# Interface mutations in a minibinder against a Rhodobacterales thioesterase

The starting design is a 64-residue helical minibinder modelled against a thioesterase from Rhodobacterales, where it lies along the target's N-terminal helix and reaches the neighbouring strands and loops. All structures and binding outcomes described here are computed, and none has been measured.

Target sequence: MADPFAAAVGAVFRHHGIDAVVDPDGAARPVRLLPLRPDAVVDMGRLNVQSETAVFEIRAADAASVTRGTIIAIGAERRRVQATPRAEDPRRLKRHLDTVPA

Starting design: SKEELRKFFRKFKKGSKKESYELVKEVLSKVGVTDEKIVEAIFESFKNQSEDEVVYFLLQLFNN

Modelled complex:
Amino acid sequence: MADPFAAAVGAVFRHHGIDAVVDPDGAARPVRLLPLRPDAVVDMGRLNVQSETAVFEIRAADAASVTRGTIIAIGAERRRVQATPRAEDPRRLKRHLDTVPA
Amino acid sequence: SKEELRKFFRKFKKGSKKESYELVKEVLSKVGVTDEKIVEAIFESFKNQSEDEVVYFLLQLFNN
Repeated sequence: MADPFAAAVGAVFRHHGIDAVVDPDGAARPVRLLPLRPDAVVDMGRLNVQSETAVFEIRAADAASVTRGTIIAIGAERRRVQATPRAEDPRRLKRHLDTVPA
Repeated sequence: SKEELRKFFRKFKKGSKKESYELVKEVLSKVGVTDEKIVEAIFESFKNQSEDEVVYFLLQLFNN
């Protein structure tokens, strides 16, 4: 196994991720996302809007084509990526996607 | 929490091989990492890492 940390991250996405589609009106790439919990950092409840701004995580390999303006479909919901995906982990195995309703 | 993960790593360093493996197995199972090959590889990797490296990696896994 070349990188067990990448394998562990992959397993987390496989087991706990939600299905989403990057660029649903174009290439429509299926990906797995992890919703980032705001309970430790951002007080999302203060905005009185549950999903006005939401952060998701995506594996680094799946983020390659994702840029500001990219549309992500999650079930019937569509979200727009607000900024270039950010790496916050020291091994750069995943990216944060800041999104708003599209 | 970070404090709980620091306590975990200190137990990991103090334990026997079996005790430390079971600690790693349990922590990883909480985030759904149960494949024995992955668990073993991470267990072996933790032996050569600092407390901060291990804690920060685990914090990134537990972000949900």

Binder helix 3 meets a nonpolar stretch of the target comprising Met1, Pro4, Phe5, Ala7 and Ala8, while helix 2 reaches target Val12 and His16. Helix 4 contacts target Phe5, Val9, Asp89 and Lys94, and the binder's tail rests against target Leu34 and Leu36. Each variant is made from, and compared with, the working design, meaning the best design up to that point.

## Helix 3 and the C-terminal tail

S45W replaces binder Ser45, a helix 3 residue that lies against target Phe5. The mutation is predicted to be deleterious. The variant cannot be placed reliably on the target, so its contacts are unknown, but an indole ring may be too large for the space beside Phe5.

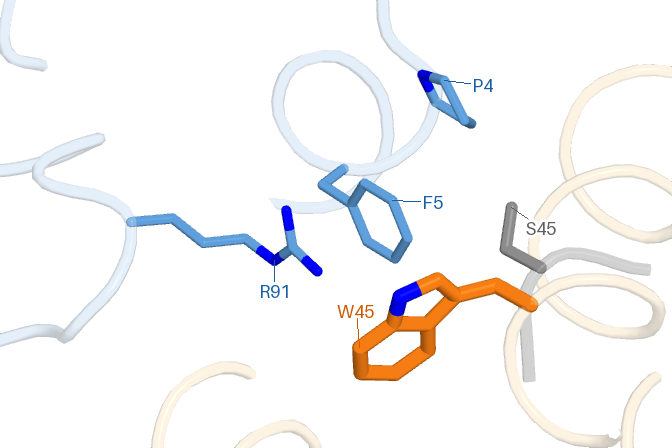
S45W near target Pro4, Phe5 and Arg91, with the old side chain in gray, the new one in orange and target residues in blue. Throughout, dashed lines are the polar contacts of just the one model drawn; the text follows the consensus of the predictions, so the two can differ.

I38T+F46M alters two helix 3 residues: Ile38, which touches target Met1, Ala7 and Ala8, and Phe46, which touches target Phe5. Predicted binding is reduced, and no dependable binding mode emerges. The smaller, more polar threonine may cover the alanines poorly, and methionine gives up an aromatic pairing, but the two effects cannot be separated.

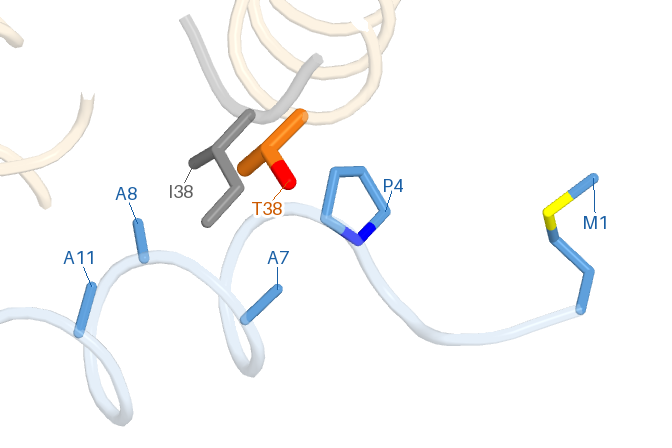
I38T beside target Met1, Ala7 and Ala8.

In the binder's tail, N63Y+N64L replaces the asparagines that contact target Leu36 and Leu34, respectively. The pair is expected to reduce affinity. The modelled complex is too uncertain to show why, although the result suggests that adding hydrophobic bulk near these leucines is not sufficient.

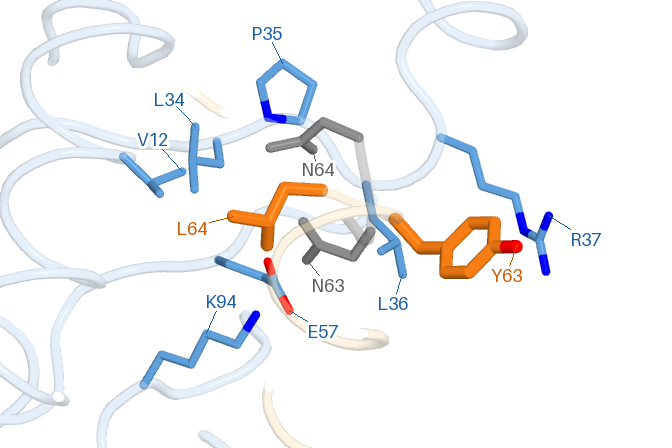
N63Y and N64L with target Leu34, Pro35, Leu36 and Glu57.

## Helices 3 and 4 against the target's N-terminus

I38K+Y56M changes binder Ile38, on the target's Met1, Ala7 and Ala8 patch, and Tyr56 in helix 4, which grazes target Pro90. The combination is predicted to diminish binding, and its position on the target is unresolved. A charge on a nonpolar patch is a plausible cause, though Y56M may contribute.

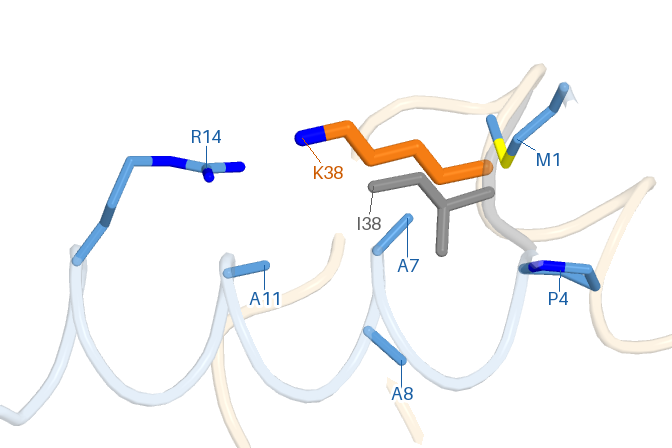
I38K near target Met1, Ala7 and Ala8, with the variant superimposed on the earlier design's pose.

F57A removes the ring of binder Phe57, which reaches target Phe5 from helix 4. This mutation is predicted to be deleterious. No new contacts can be assigned, but a methyl group is probably too short to replace the contact between the two rings.

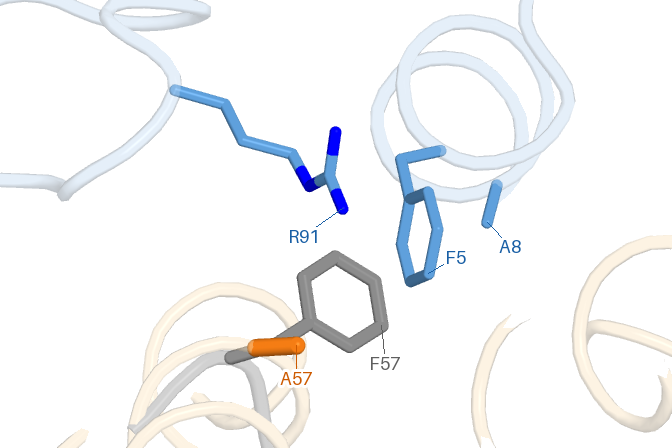
F57A with target Phe5, Ala8 and Arg91.

F57Y instead adds a hydroxyl to the same ring beside target Phe5. Predicted binding is reduced, again without a trustworthy complex. The hydroxyl may be crowded or lack a hydrogen-bond partner. Together with F57A, this suggests that the site prefers a side chain that is both large and wholly nonpolar.

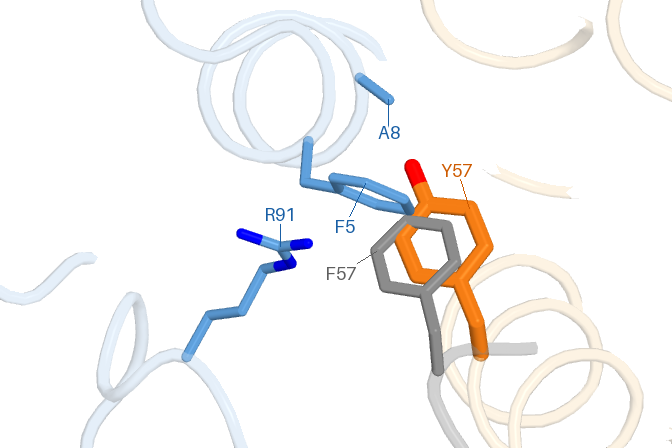
F57Y with target Phe5, Ala8 and Arg91.

S20G+I38K mutates binder Ser20, a helix 2 residue with no consistent target contact, along with Ile38, which covers target Met1, Ala7 and Ala8. The pair is expected to reduce affinity, and its placement is uncertain. Glycine may destabilize the helix. However, each variant that makes position 38 more polar fares worse, which points to a need for hydrophobic cover there, though none isolates the change.

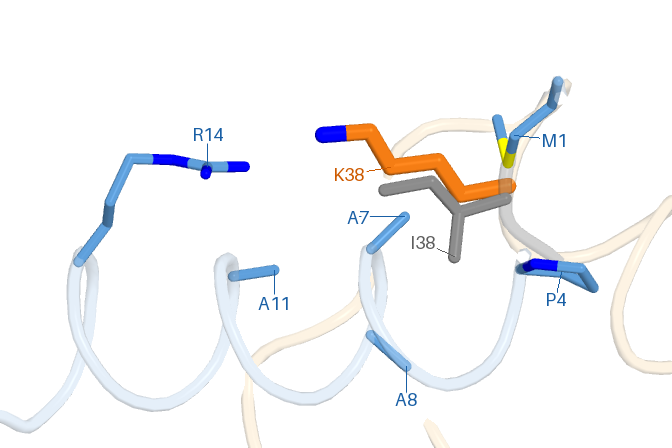
I38K overlaid on the earlier design's pose, beside target Met1, Ala7, Ala8 and Arg14.

## Helices 2 and 4 near target His16 and Lys94

V31L+Y56S replaces binder Val31, which touches target Val12 and forms a backbone hydrogen bond with target His16, and Tyr56, at the fringe of target Pro90. Predicted binding is improved, and this variant becomes the working design. Leu31 keeps the hydrogen bond but loses the Val12 contact, Ser56 still only brushes Pro90, and binder Phe57 gains a contact with target Arg91. Removing a bulky, little-used tyrosine may let helix 4 settle against the target, but neither mutation is tested alone.

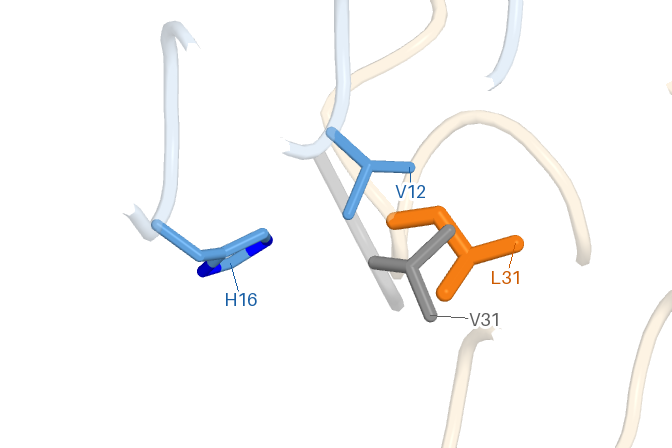
V31L beside target Val12 and His16.

Q60T shortens binder Gln60, which lies against target Asp89 and makes a backbone hydrogen bond with target Lys94. The mutation is predicted to be neutral and is not carried forward. Threonine preserves both interactions, suggesting that neither requires the length of glutamine.

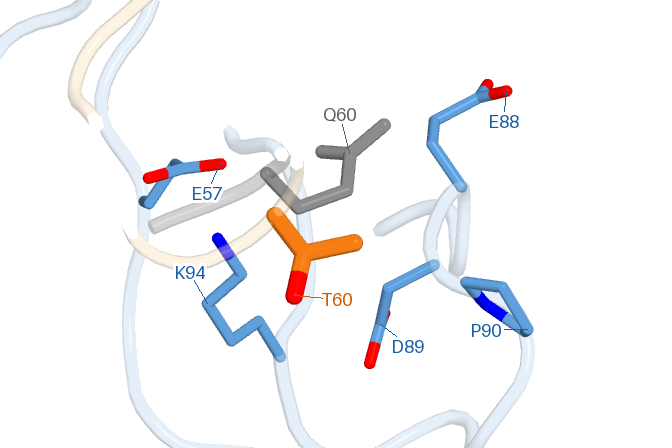
Q60T with target Asp89, Pro90 and Lys94.

L61E puts a carboxylate in place of binder Leu61, which touches target Val12 in the working design. It is predicted to be strongly deleterious. No reliable complex is obtained, and the likely reason is the cost of stripping water from a charged group to bury it against valine.

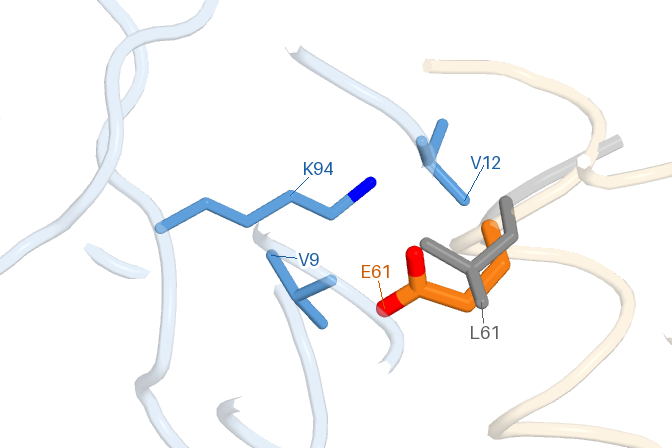
L61E near target Val9, Val12 and Lys94, superimposed on the earlier design's pose.

Q60K introduces a positive charge at binder Gln60, the partner of target Asp89 and Lys94. Predicted binding is sharply reduced, and the binding mode is undetermined. Although Asp89 could in principle offer a salt bridge, repulsion from Lys94 or partial burial of the new charge may outweigh it.

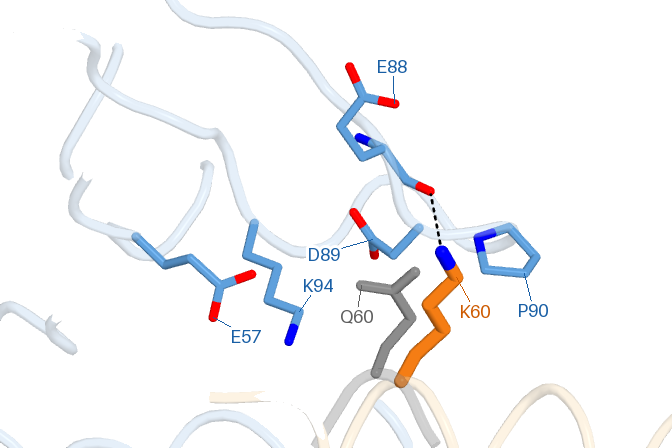
Q60K among target Glu57, Asp89 and Lys94.

L31V+N64Q restores valine at binder position 31, where leucine makes the backbone hydrogen bond with target His16, and lengthens Asn64, which now touches target Leu34 and hydrogen-bonds to target Glu57. Predicted binding is essentially unchanged, so the working design stands. Val31 regains target Val12, and binder Gln60 adds a hydrogen bond to target Lys94. Meanwhile, Gln64 has no persistent partner and binder Phe57 loses target Arg91, so gains and losses may cancel.

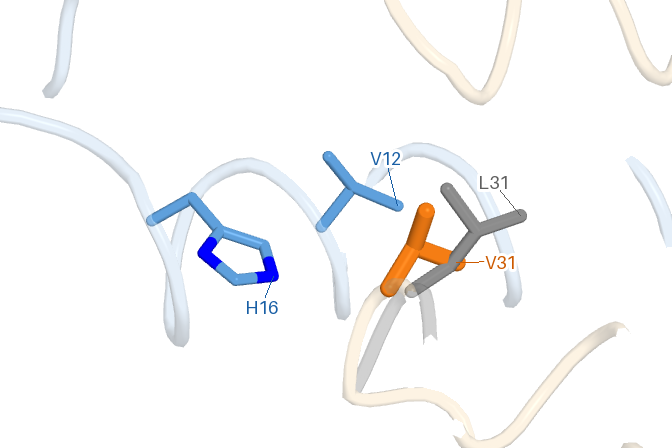
L31V beside target Val12 and His16.

## Around target Phe5, Val9 and Lys94

I42L exchanges binder Ile42, a helix 3 residue in contact with target Pro4, for its isomer. The mutation is predicted to boost binding greatly and enters the working design. Leu42 touches both Pro4 and Phe5 of the target, binder Gln49 also reaches Phe5, and binder Gln60 gains a hydrogen bond to target Lys94. Moving the side-chain branch one carbon farther from the backbone probably fits this surface more closely, with no change in size or polarity.

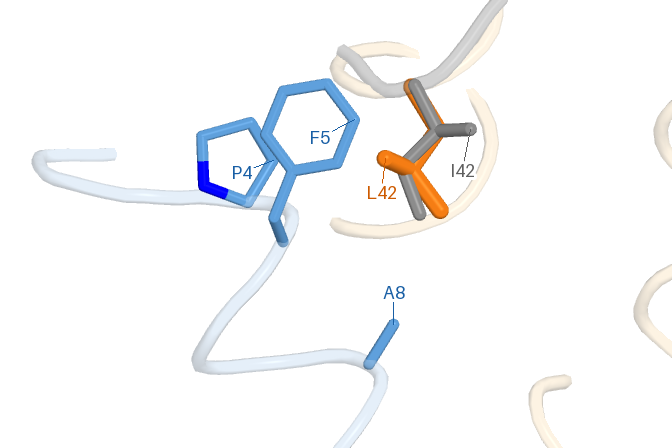
I42L with target Pro4, Phe5 and Ala8.

L31A+Q60T shortens binder Leu31, with its backbone hydrogen bond to target His16, and Gln60, which touches target Asp89 and hydrogen-bonds to target Lys94. The pair is expected to enhance affinity, and both mutations are carried forward. The backbone hydrogen bonds persist, and Thr60 rests against Asp89 and Lys94, giving up glutamine's additional hydrogen bond. Binder Leu61 gains target Ala8, while binder Phe57 loses a contact with target Val9. Smaller side chains may let helix 4 reseat. Because Q60T alone is neutral in an earlier background, the gain could reflect L31A, the combination or the presence of Leu42.

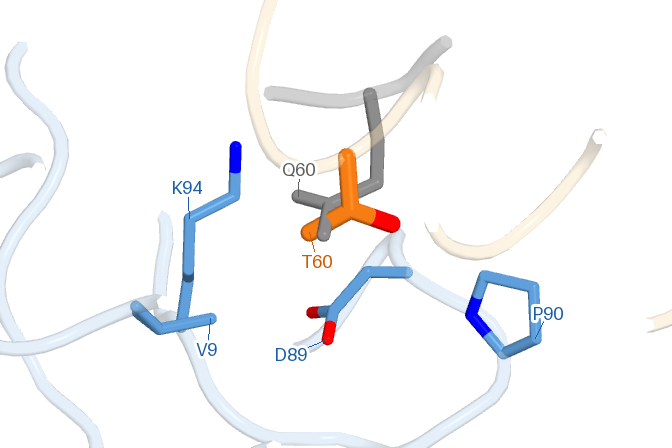
Q60T with target Val9, Asp89, Pro90 and Lys94.

S45I+L61Y enlarges binder Ser45, next to target Phe5, and Leu61, now nestled among target Ala8, Val9 and Val12. The variant is predicted to diminish binding severely and cannot be positioned with confidence. Either site could be overfilled, a reading that agrees with S45W at position 45.

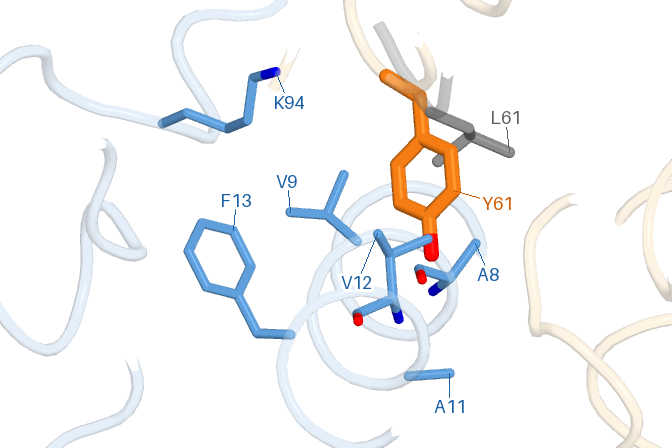
L61Y laid over the earlier design's pose, near target Ala8, Val9 and Val12.

T60I+N63P replaces binder Thr60, against target Asp89 and Lys94, and Asn63, which only skims target Leu36, Glu57 and Lys94. Predicted binding is reduced. Ile60 retains threonine's interactions and adds target Pro90 and Arg91, whereas Pro63 makes no lasting contact. These contacts do not readily explain the result; proline may distort the end of helix 4, or isoleucine may suit its charged neighbours poorly.

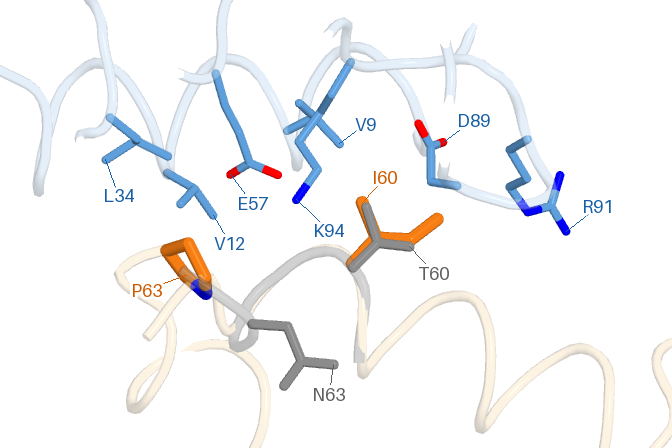
T60I and N63P with target Glu57, Asp89, Arg91 and Lys94.

## The interface as a whole

The best design carries V31A+I42L+Y56S+Q60T relative to the start. Its predicted binding is greatly improved, and its interface is modelled with confidence.

Final design: SKEELRKFFRKFKKGSKKESYELVKEVLSKAGVTDEKIVEALFESFKNQSEDEVVSFLLTLFNN

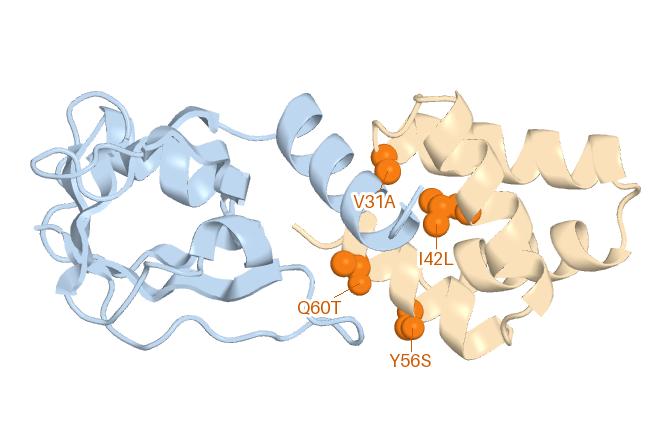
The final complex, with the target in pale blue, the binder in pale orange and side chains that differ from the start as orange spheres.

The predictions favor a closely fitted, largely nonpolar face against the target's N-terminal helix. Binder Leu42, Ser45, Gln49 and Phe57 surround target Phe5, with leucine at 42 the clearest single gain, a small residue apparently preferred at 45, and phenylalanine preferred to alanine or tyrosine at 57. Aliphatic side chains cover the rest: binder Ala41 on target Pro4, Ile38 on Met1, Ala7 and Ala8, Val33 on Ala8 and Ala11, and Leu61 on Ala8, Val9 and Val12. At the edges, binder Ala31 and Thr60 suffice to maintain backbone hydrogen bonds with target His16 and Lys94, and position 56 needs no aromatic ring.

The predictions most clearly disfavor glutamate at binder position 61, lysine at 60, tryptophan at 45 and either tested replacement of Phe57. On the weaker evidence of paired mutations, they also argue against polar residues at 38, tyrosine at 61, and proline or bulky hydrophobic residues in the tail. Overall, they favor matching the shape of this target's surface over adding bulk or charge.